# Mutating a minibinder against sulfur carrier protein ThiS

The target was the sulfur carrier protein ThiS.

Target sequence: MTILLNGEEREIPAGMTVGELLRSLGLGGKPVAVERNLEVVPLAKHAETGLQAGDRLEIVTLVGGG

Starting binder sequence: SEEEAKGIIATVAKYVDDPEELGGMLFNFGEAMDVPDDTVKEVVKEERPDLYEEFVEELEEAKKNPSKNAAEDLKKIADVLEAAQ

A model of the two together, with the target as the first chain:
């Protein structure tokens, strides 16, 4: 399925969650913030938030954490 | 980790002088990173006692009326962190 990730189209497996996408990008365990369809996805919701075709995702890496 | 989040809050509070901008940025940061408001307020009070009262008002306003483009605020945080080195 196709999503818009940071302004670019990307093919991902159907049924993938935000948490799974972050791990596939090598961002697991890093301080990252996620906005999906103009709504913040809190850290606690990453694992349970399923992605759908046409979702607009913004991933922001917070460099220097702590 | 909570310590990493506190470090980020302190850095942002050090370099952002506009209470309205700081309030929106740290509201969205706290939502994104699951940081309690009391933790955010505690760090800002320590770092910027000069802005604290206005900051708290702006934080509470952002909670009542979640503004605009959260990604924009989060990107500003990333920019501040990069500049602070």
């Amino acid at each position: 399925m196709t999503i818009l990730l940071n302004g670019e189209e990307r093919e991902i497996p159907a049924g993938m969650t935000v948490g799974e996408l972050l791990r596939s990008l090598g961002l697991g365990g890093k301080p990252v913030a996620v906005e999906r369809n103009l709504e913040v996805v809190p850290l606690a919701k990453h694992a349970e938030t399923g992605l759908q075709a046409g979702d607009r995702l913004e991933i922001v890496t917070l460099v220097g954490g702590g | 980790s909570e310590e990493e989040a506190k470090g980020i809050i302190a850095t942002v509070a050090k370099y952002v002088d506009d209470p309205e901008e700081l309030g929106g940025m740290l509201f969205n940061f706290g939502e994104a990173m699951d940081v309690p408001d009391d933790t955010v307020k505690e760090v800002v009070k320590e770092e910027r006692p000069d802005l604290y009262e206005e900051f708290v008002e702006e934080l509470e306003e952002a909670k009542k009326n979640p503004s605009k483009n959260a990604a924009e605020d989060l990107k500003k945080i990333a920019d501040v962190l990069e500049a602070a080195q």

All structures and binding changes described here were predicted by computation, and none was observed in an experiment.

## Round 1: L to N at position 74 and L to V at position 81

The starting design served as the first template, and both mutations fell in its helix 5. L74 lay against the target's A33 and V60, and L81 against the target's L62 and V63.

The pair was predicted to impair binding severely and was dropped. The variant could not be placed reliably on the target. Putting a polar amide against nonpolar side chains was a likely cost, although shortening residue 81 may also have contributed.

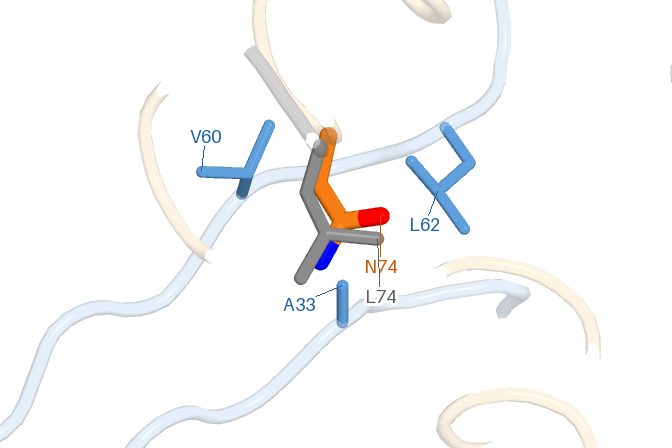
L to N at binder position 74, with the old side chain gray, the new one orange, and target residues A33, V60 and L62 blue. Throughout, dashed lines are the polar contacts of just the one model drawn; some don't hold up in repeat predictions, and the text doesn't count them.

## Round 2: D to S at position 18

The binder's D18 sat in a loop and had no lasting contact with the target.

Predicted binding was essentially unchanged, so the template kept D18. Serine made no steady contact either, which suggested that the charge at this site mattered little to the interface.

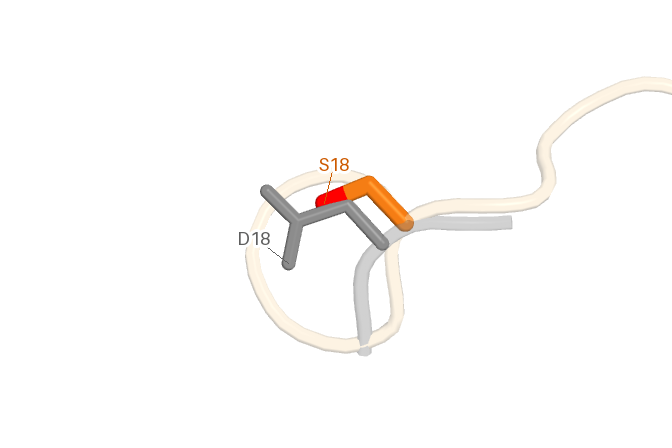
D to S at binder position 18, with no target residue near enough to draw.

## Round 3: A to I at position 71 and L to K at position 74

In helix 5, the binder's A71 rested on the target's E35 and E58, and its backbone formed a hydrogen bond to E35. The binder's L74 covered the target's A33 and V60.

Together the mutations greatly impaired predicted binding, and neither was kept. No dependable bound structure emerged. Burying a charged lysine on a nonpolar patch would be costly, and the branched isoleucine may have been too bulky, but the two effects could not be separated.

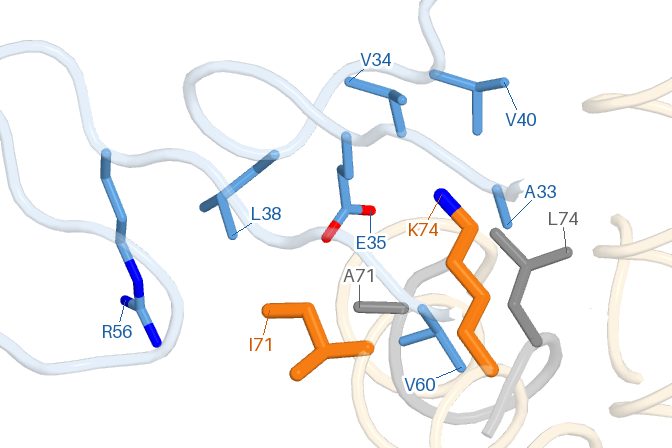
A to I at binder position 71 and L to K at position 74, with target residues including A33, E35 and V60.

## Round 4: E to Y at position 4 and A to I at position 78

The binder's E4, in helix 1, had no steady partner on the target. Its A78, in helix 5, only grazed the target's V60, T61 and L62.

Binding was predicted to be badly impaired, and the template stood. The variant's position on the target was uncertain. Isoleucine may have overfilled a space that suited alanine, though an effect of the tyrosine could not be excluded.

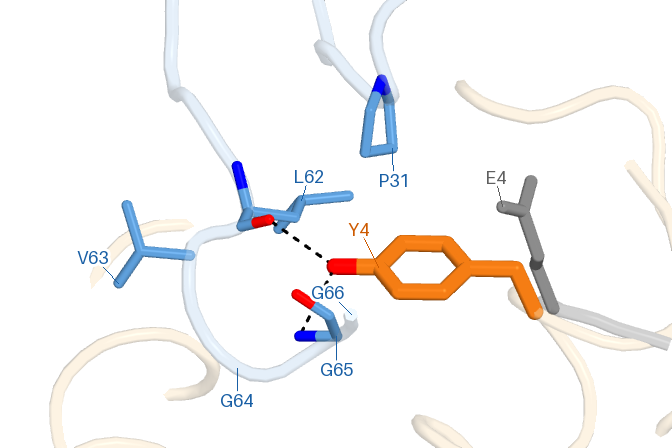
E to Y at binder position 4, with target residues P31 and L62 through G66.

## Round 5: A to S at position 71

The binder's A71 touched the target's E35 and E58 and held E35 through a backbone hydrogen bond.

The mutation left predicted binding about where it was, and alanine stayed. Serine preserved those contacts and added a hydrogen bond to the target's E35. A new hydrogen bond need not bring a gain, because both partners must give up bonds to water, and here the exchange was probably about even.

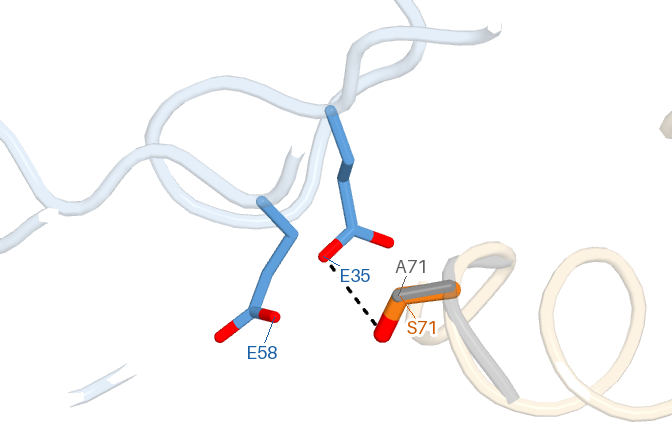
A to S at binder position 71, beside target residues E35 and E58.

## Round 6: E to Q at position 31 and L to A at position 74

In helix 2, the binder's E31 brushed the target's V40 and P42. In helix 5, its L74 pressed on the target's A33 and V60.

This combination was predicted to impair binding sharply and was discarded. The model found no convincing complex. Since E31 made so little contact, the likelier cause was the gap left by trimming leucine to alanine, although neither mutation was tested alone.

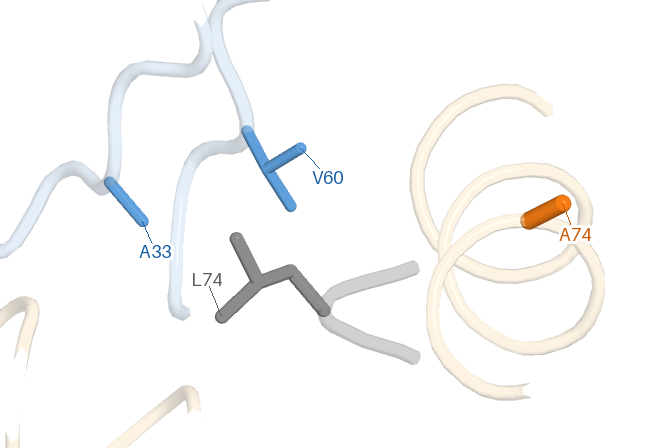
L to A at binder position 74, overlaid on the template's pose, with target residues A33 and V60.

## Round 7: D to L at position 34

The binder's D34, in the loop after helix 2, formed hydrogen bonds to the backbone of the target's L43 and A44.

This one mutation strongly impaired predicted binding, so D34 remained. Leucine lay against the target's P42, L43 and A44, but the hydrogen bonds were gone. Those last two residues begin a short helix, where exposed backbone NH groups favor an acceptor such as aspartate. Nonpolar contact apparently could not replace that interaction.

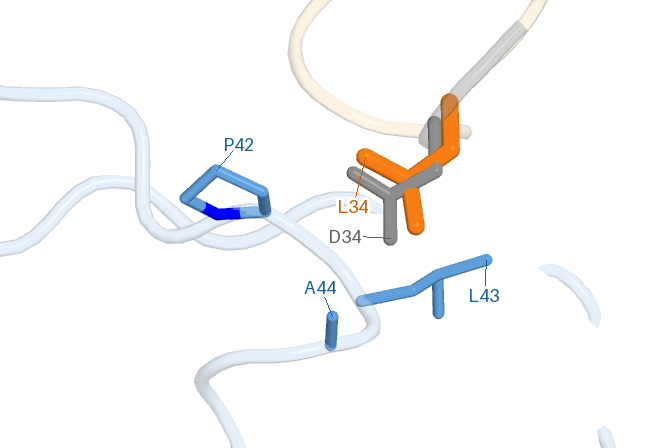
D to L at binder position 34, with target residues P42, L43 and A44.

## Round 8: E to L at position 31 and D to L at position 34

The binder's E31 lightly touched the target's V40 and P42, while its D34 bonded to the backbone of the target's L43 and A44.

The pair was predicted to impair binding and was not adopted, but the loss was smaller than in round 7. The binder's L34 again touched the target's L43 and A44 without hydrogen bonds, and its L31 now rested on the target's V40. Because the two variants differed only at position 31, leucine there appeared to offset part of the damage.

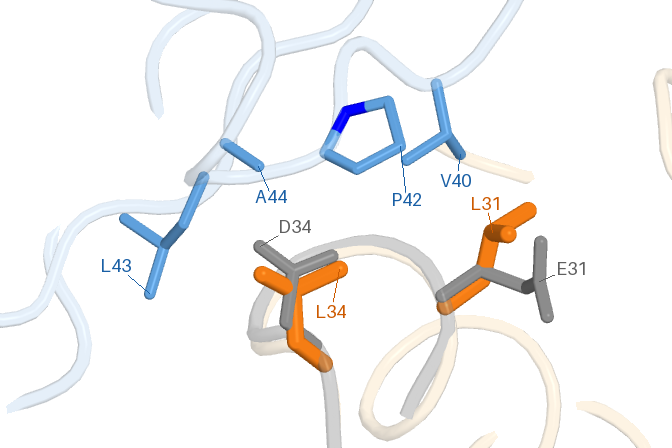
E to L at binder position 31 and D to L at position 34, with target residues V40, P42, L43 and A44.

## Round 9: D to P at position 34 and L to V at position 74

The binder's D34 engaged the target backbone at L43 and A44, and its L74 sat on the target's A33 and V60.

Predicted binding was heavily impaired, and the template was retained. No trustworthy bound arrangement was found. Proline's side chain cannot accept hydrogen bonds, while valine is shorter than leucine and less suited to a helix, so either mutation could have been responsible.

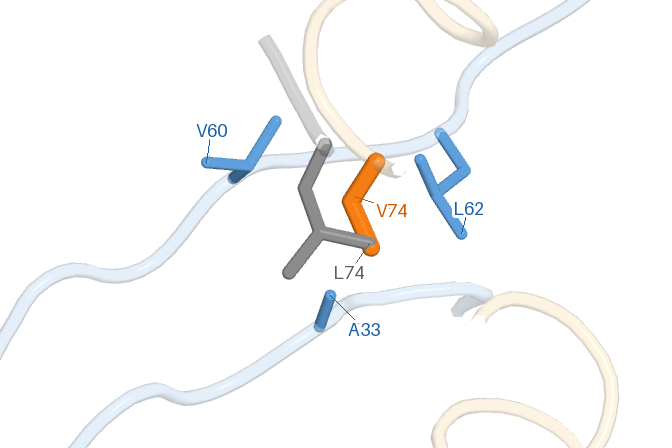
L to V at binder position 74, with target residues A33, V60 and L62.

## Round 10: A to L at position 32

The binder's A32, in helix 2, nestled against the target's A33 and shared a backbone-to-backbone hydrogen bond with the target's L43.

Leucine was predicted to impair binding drastically and was rejected. The variant had no well-defined placement on the target. A hydrogen bond between backbones requires the chains to come close, and the larger side chain probably held them apart.

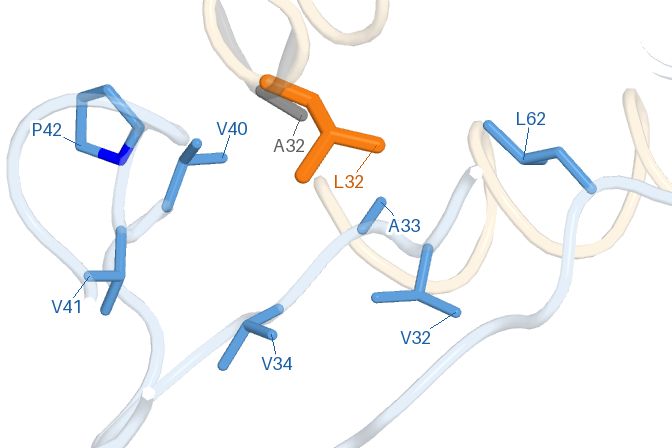
A to L at binder position 32, overlaid on the template's pose, with target residues including A33, V40 and P42.

## Round 11: E to L at position 31 and I to V at position 77

The binder's E31 skimmed the target's V40 and P42, and its I77, in helix 5, leaned on the target's L62.

The pair was predicted to improve binding, and this variant became the template. The binder's L31 settled on the target's V40, while its V77 maintained the contact with L62. Elsewhere, the binder's E4 and Q85 gained contacts with the target's P31 and G65, respectively. Taken with round 8, this pointed to a benefit from giving the target's V40 a nonpolar partner, although the valine's share at position 77 remained unknown.

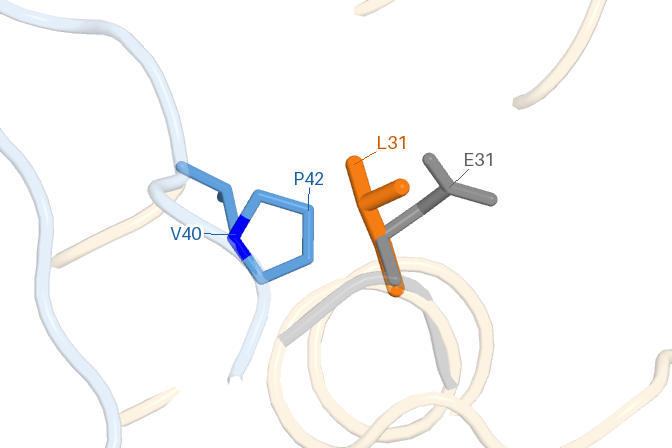
E to L at binder position 31, with target residues V40 and P42.

## Round 12: A to P at position 70

The binder's A70 stood at the start of helix 5, where its backbone formed a hydrogen bond to the target's E35.

Proline improved predicted binding and entered the template. Having no backbone NH, it lost the hydrogen bond, but its ring lay against the target's L38 and V40. The contacts just gained by the binder's E4 and Q85 also disappeared. The new nonpolar packing probably outweighed these losses, and proline's rigid backbone generally fits well at the start of a helix.

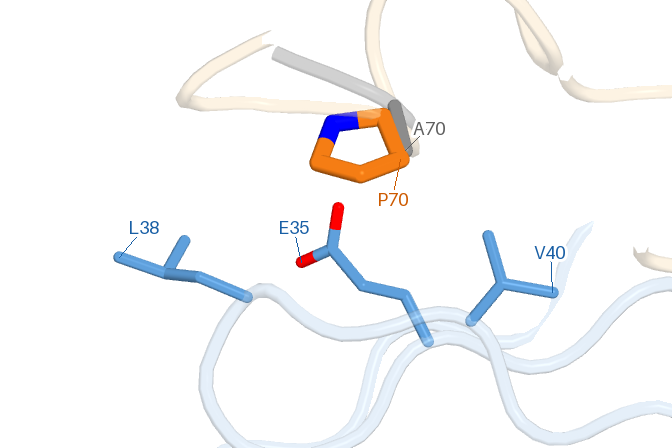
A to P at binder position 70, with target residues E35, L38 and V40.

## Round 13: E to A at position 3 and N to H at position 69

The binder's E3, in helix 1, made no consistent target contact. Its N69, in the loop before helix 5, only just reached the target's E35.

Binding was predicted to improve, and both mutations joined the template. The binder's A3 had no steady contact, and its H69 merely grazed the target's E35 and L38. These contacts did not explain the gain or show which mutation produced it.

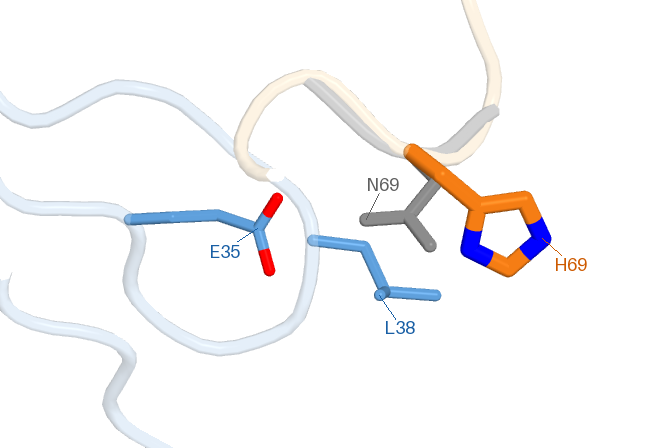
N to H at binder position 69, with target residues E35 and L38.

## Round 14: P to A at position 70 and K to R at position 75

The binder's P70 rested on the target's L38 and V40. Further along helix 5, K75 formed a salt bridge with the target's E58 and lay against its V60.

The mutations were predicted to impair binding, so P70 and K75 stayed. Alanine recovered the backbone hydrogen bond to the target's E35 but gave up proline's packing. Arginine kept lysine's contacts and added a hydrogen bond to the target's N6. In light of round 12, removing proline was the likely cause, and arginine's own effect was unresolved.

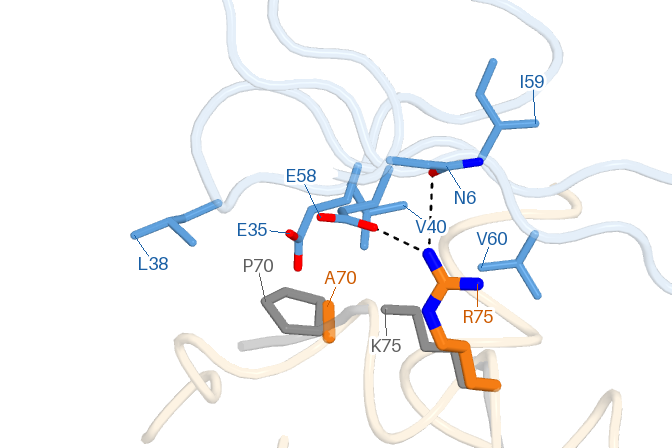
P to A at binder position 70 and K to R at position 75, with target residues including N6, E35, L38, V40 and E58.

## Round 15: Y to H at position 15 and S to P at position 67

Neither the binder's Y15, in helix 1, nor its S67, in a loop, touched the target consistently.

Predicted binding hardly moved, and the mutations were not carried forward. The new residues also lacked steady contacts. Unlike the proline at position 70, this one gained no target surface to rest on, which may be why it brought no benefit.

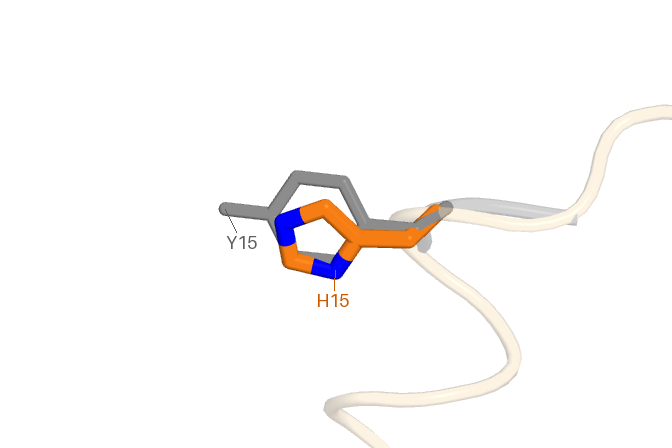
Y to H at binder position 15, with no target residue close enough to show.

## Round 16: D to N at position 79

The binder's D79 belonged to helix 5 but had no regular contact with the target.

The mutation was predicted to be roughly neutral for binding, and D79 was kept. Asparagine found no steady partner either. Even on a helix that met the target, removing a charge outside the contact surface seemed to matter little.

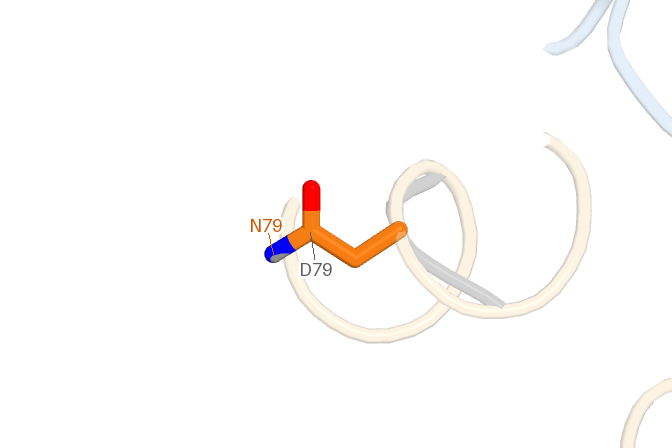
D to N at binder position 79, with no target residue within drawing range.

## Round 17: N to G at position 28 and A to M at position 71

The binder's N28, in helix 2, made glancing contact with the target's V40. Its A71 sat against the target's E35 and E58, with a backbone hydrogen bond to E35.

The pair greatly impaired predicted binding and was set aside. Glycine had no steady contact. Methionine reached the target's V34, E35, E58 and V60 but lost the hydrogen bond. Although the binder's E4 regained the target's P31, its M33, P70 and L74 lost their respective contacts with the target's L43, L38 and V60. The long methionine may have shifted the whole interface, and glycine may have weakened helix 2.

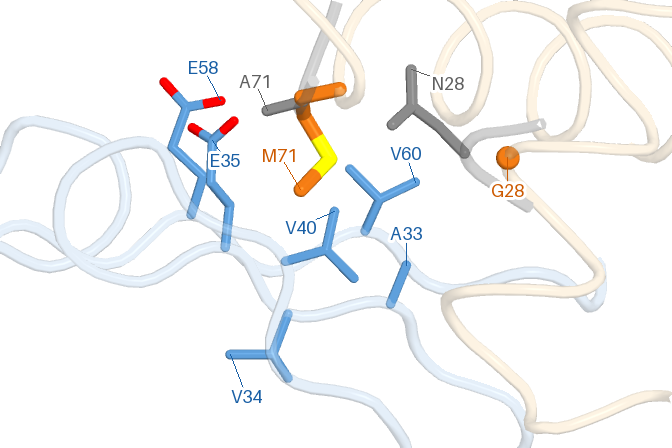
N to G at binder position 28 and A to M at position 71, with target residues including V34, E35, V40, E58 and V60.

## Round 18: A to V at position 32 and A to Q at position 71

The binder's A32 touched the target's A33, and its A71 touched the target's E35 and E58. Their backbones formed hydrogen bonds to the target's L43 and E35, respectively.

The changes were predicted to impair binding severely, leaving the template as it was. The complex could not be modelled with confidence. Crowding at one or both sites was a plausible reason, in keeping with rounds 3, 10 and 17.

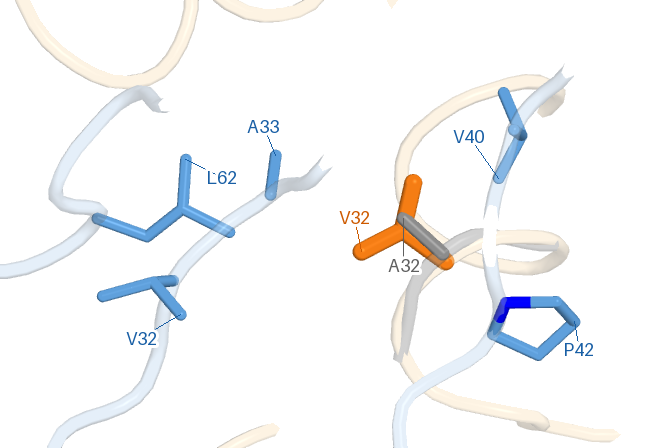
A to V at binder position 32, with target residues V32, A33, V40, P42 and L62.

## The final design

The best design was the template produced in round 13.

Final sequence: SEAEAKGIIATVAKYVDDPEELGGMLFNFGLAMDVPDDTVKEVVKEERPDLYEEFVEELEEAKKNPSKHPAEDLKKVADVLEAAQ

It carried E to A at position 3, E to L at position 31, N to H at position 69, A to P at position 70 and I to V at position 77. Together these were predicted to improve binding greatly over the starting design, and the interface was modelled with confidence.

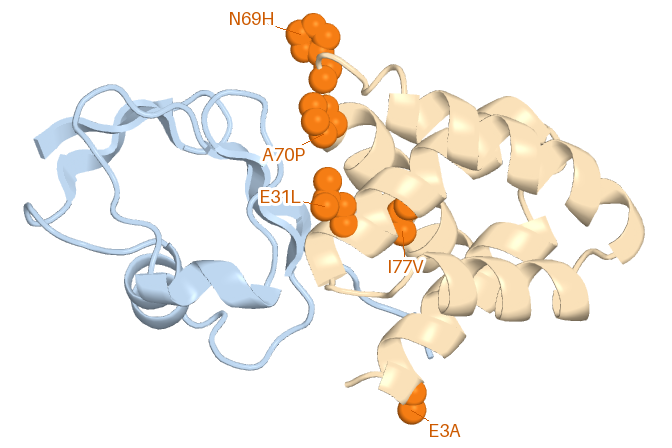
The final complex, with the target pale blue, the binder pale orange, and side chains that differ from the start as orange spheres.

## What the predictions favored against ThiS

The predictions favored nonpolar side chains from binder helices 2 and 5 over the target's nonpolar surface. The binder's L74 covered the target's A33 and V60, and its F29, M33, V77 and L81 gathered around the target's L62. Proline at position 70 and, on less direct evidence, leucine at position 31 usefully extended this cover toward the target's L38 and V40.

The favored polar contacts came from aspartate at binder position 34, bonding to the target backbone at A44, and a positive side chain at position 75, pairing with the target's E58. Small residues suited the places where the binder's backbone bonded to the target: alanine at position 32, and alanine or serine at position 71.

The clearest things to avoid were added bulk at position 32 and a nonpolar replacement for the binder's D34. Large residues at position 71 and polar or shorter residues at position 74 also accompanied large predicted losses, though always alongside a second mutation.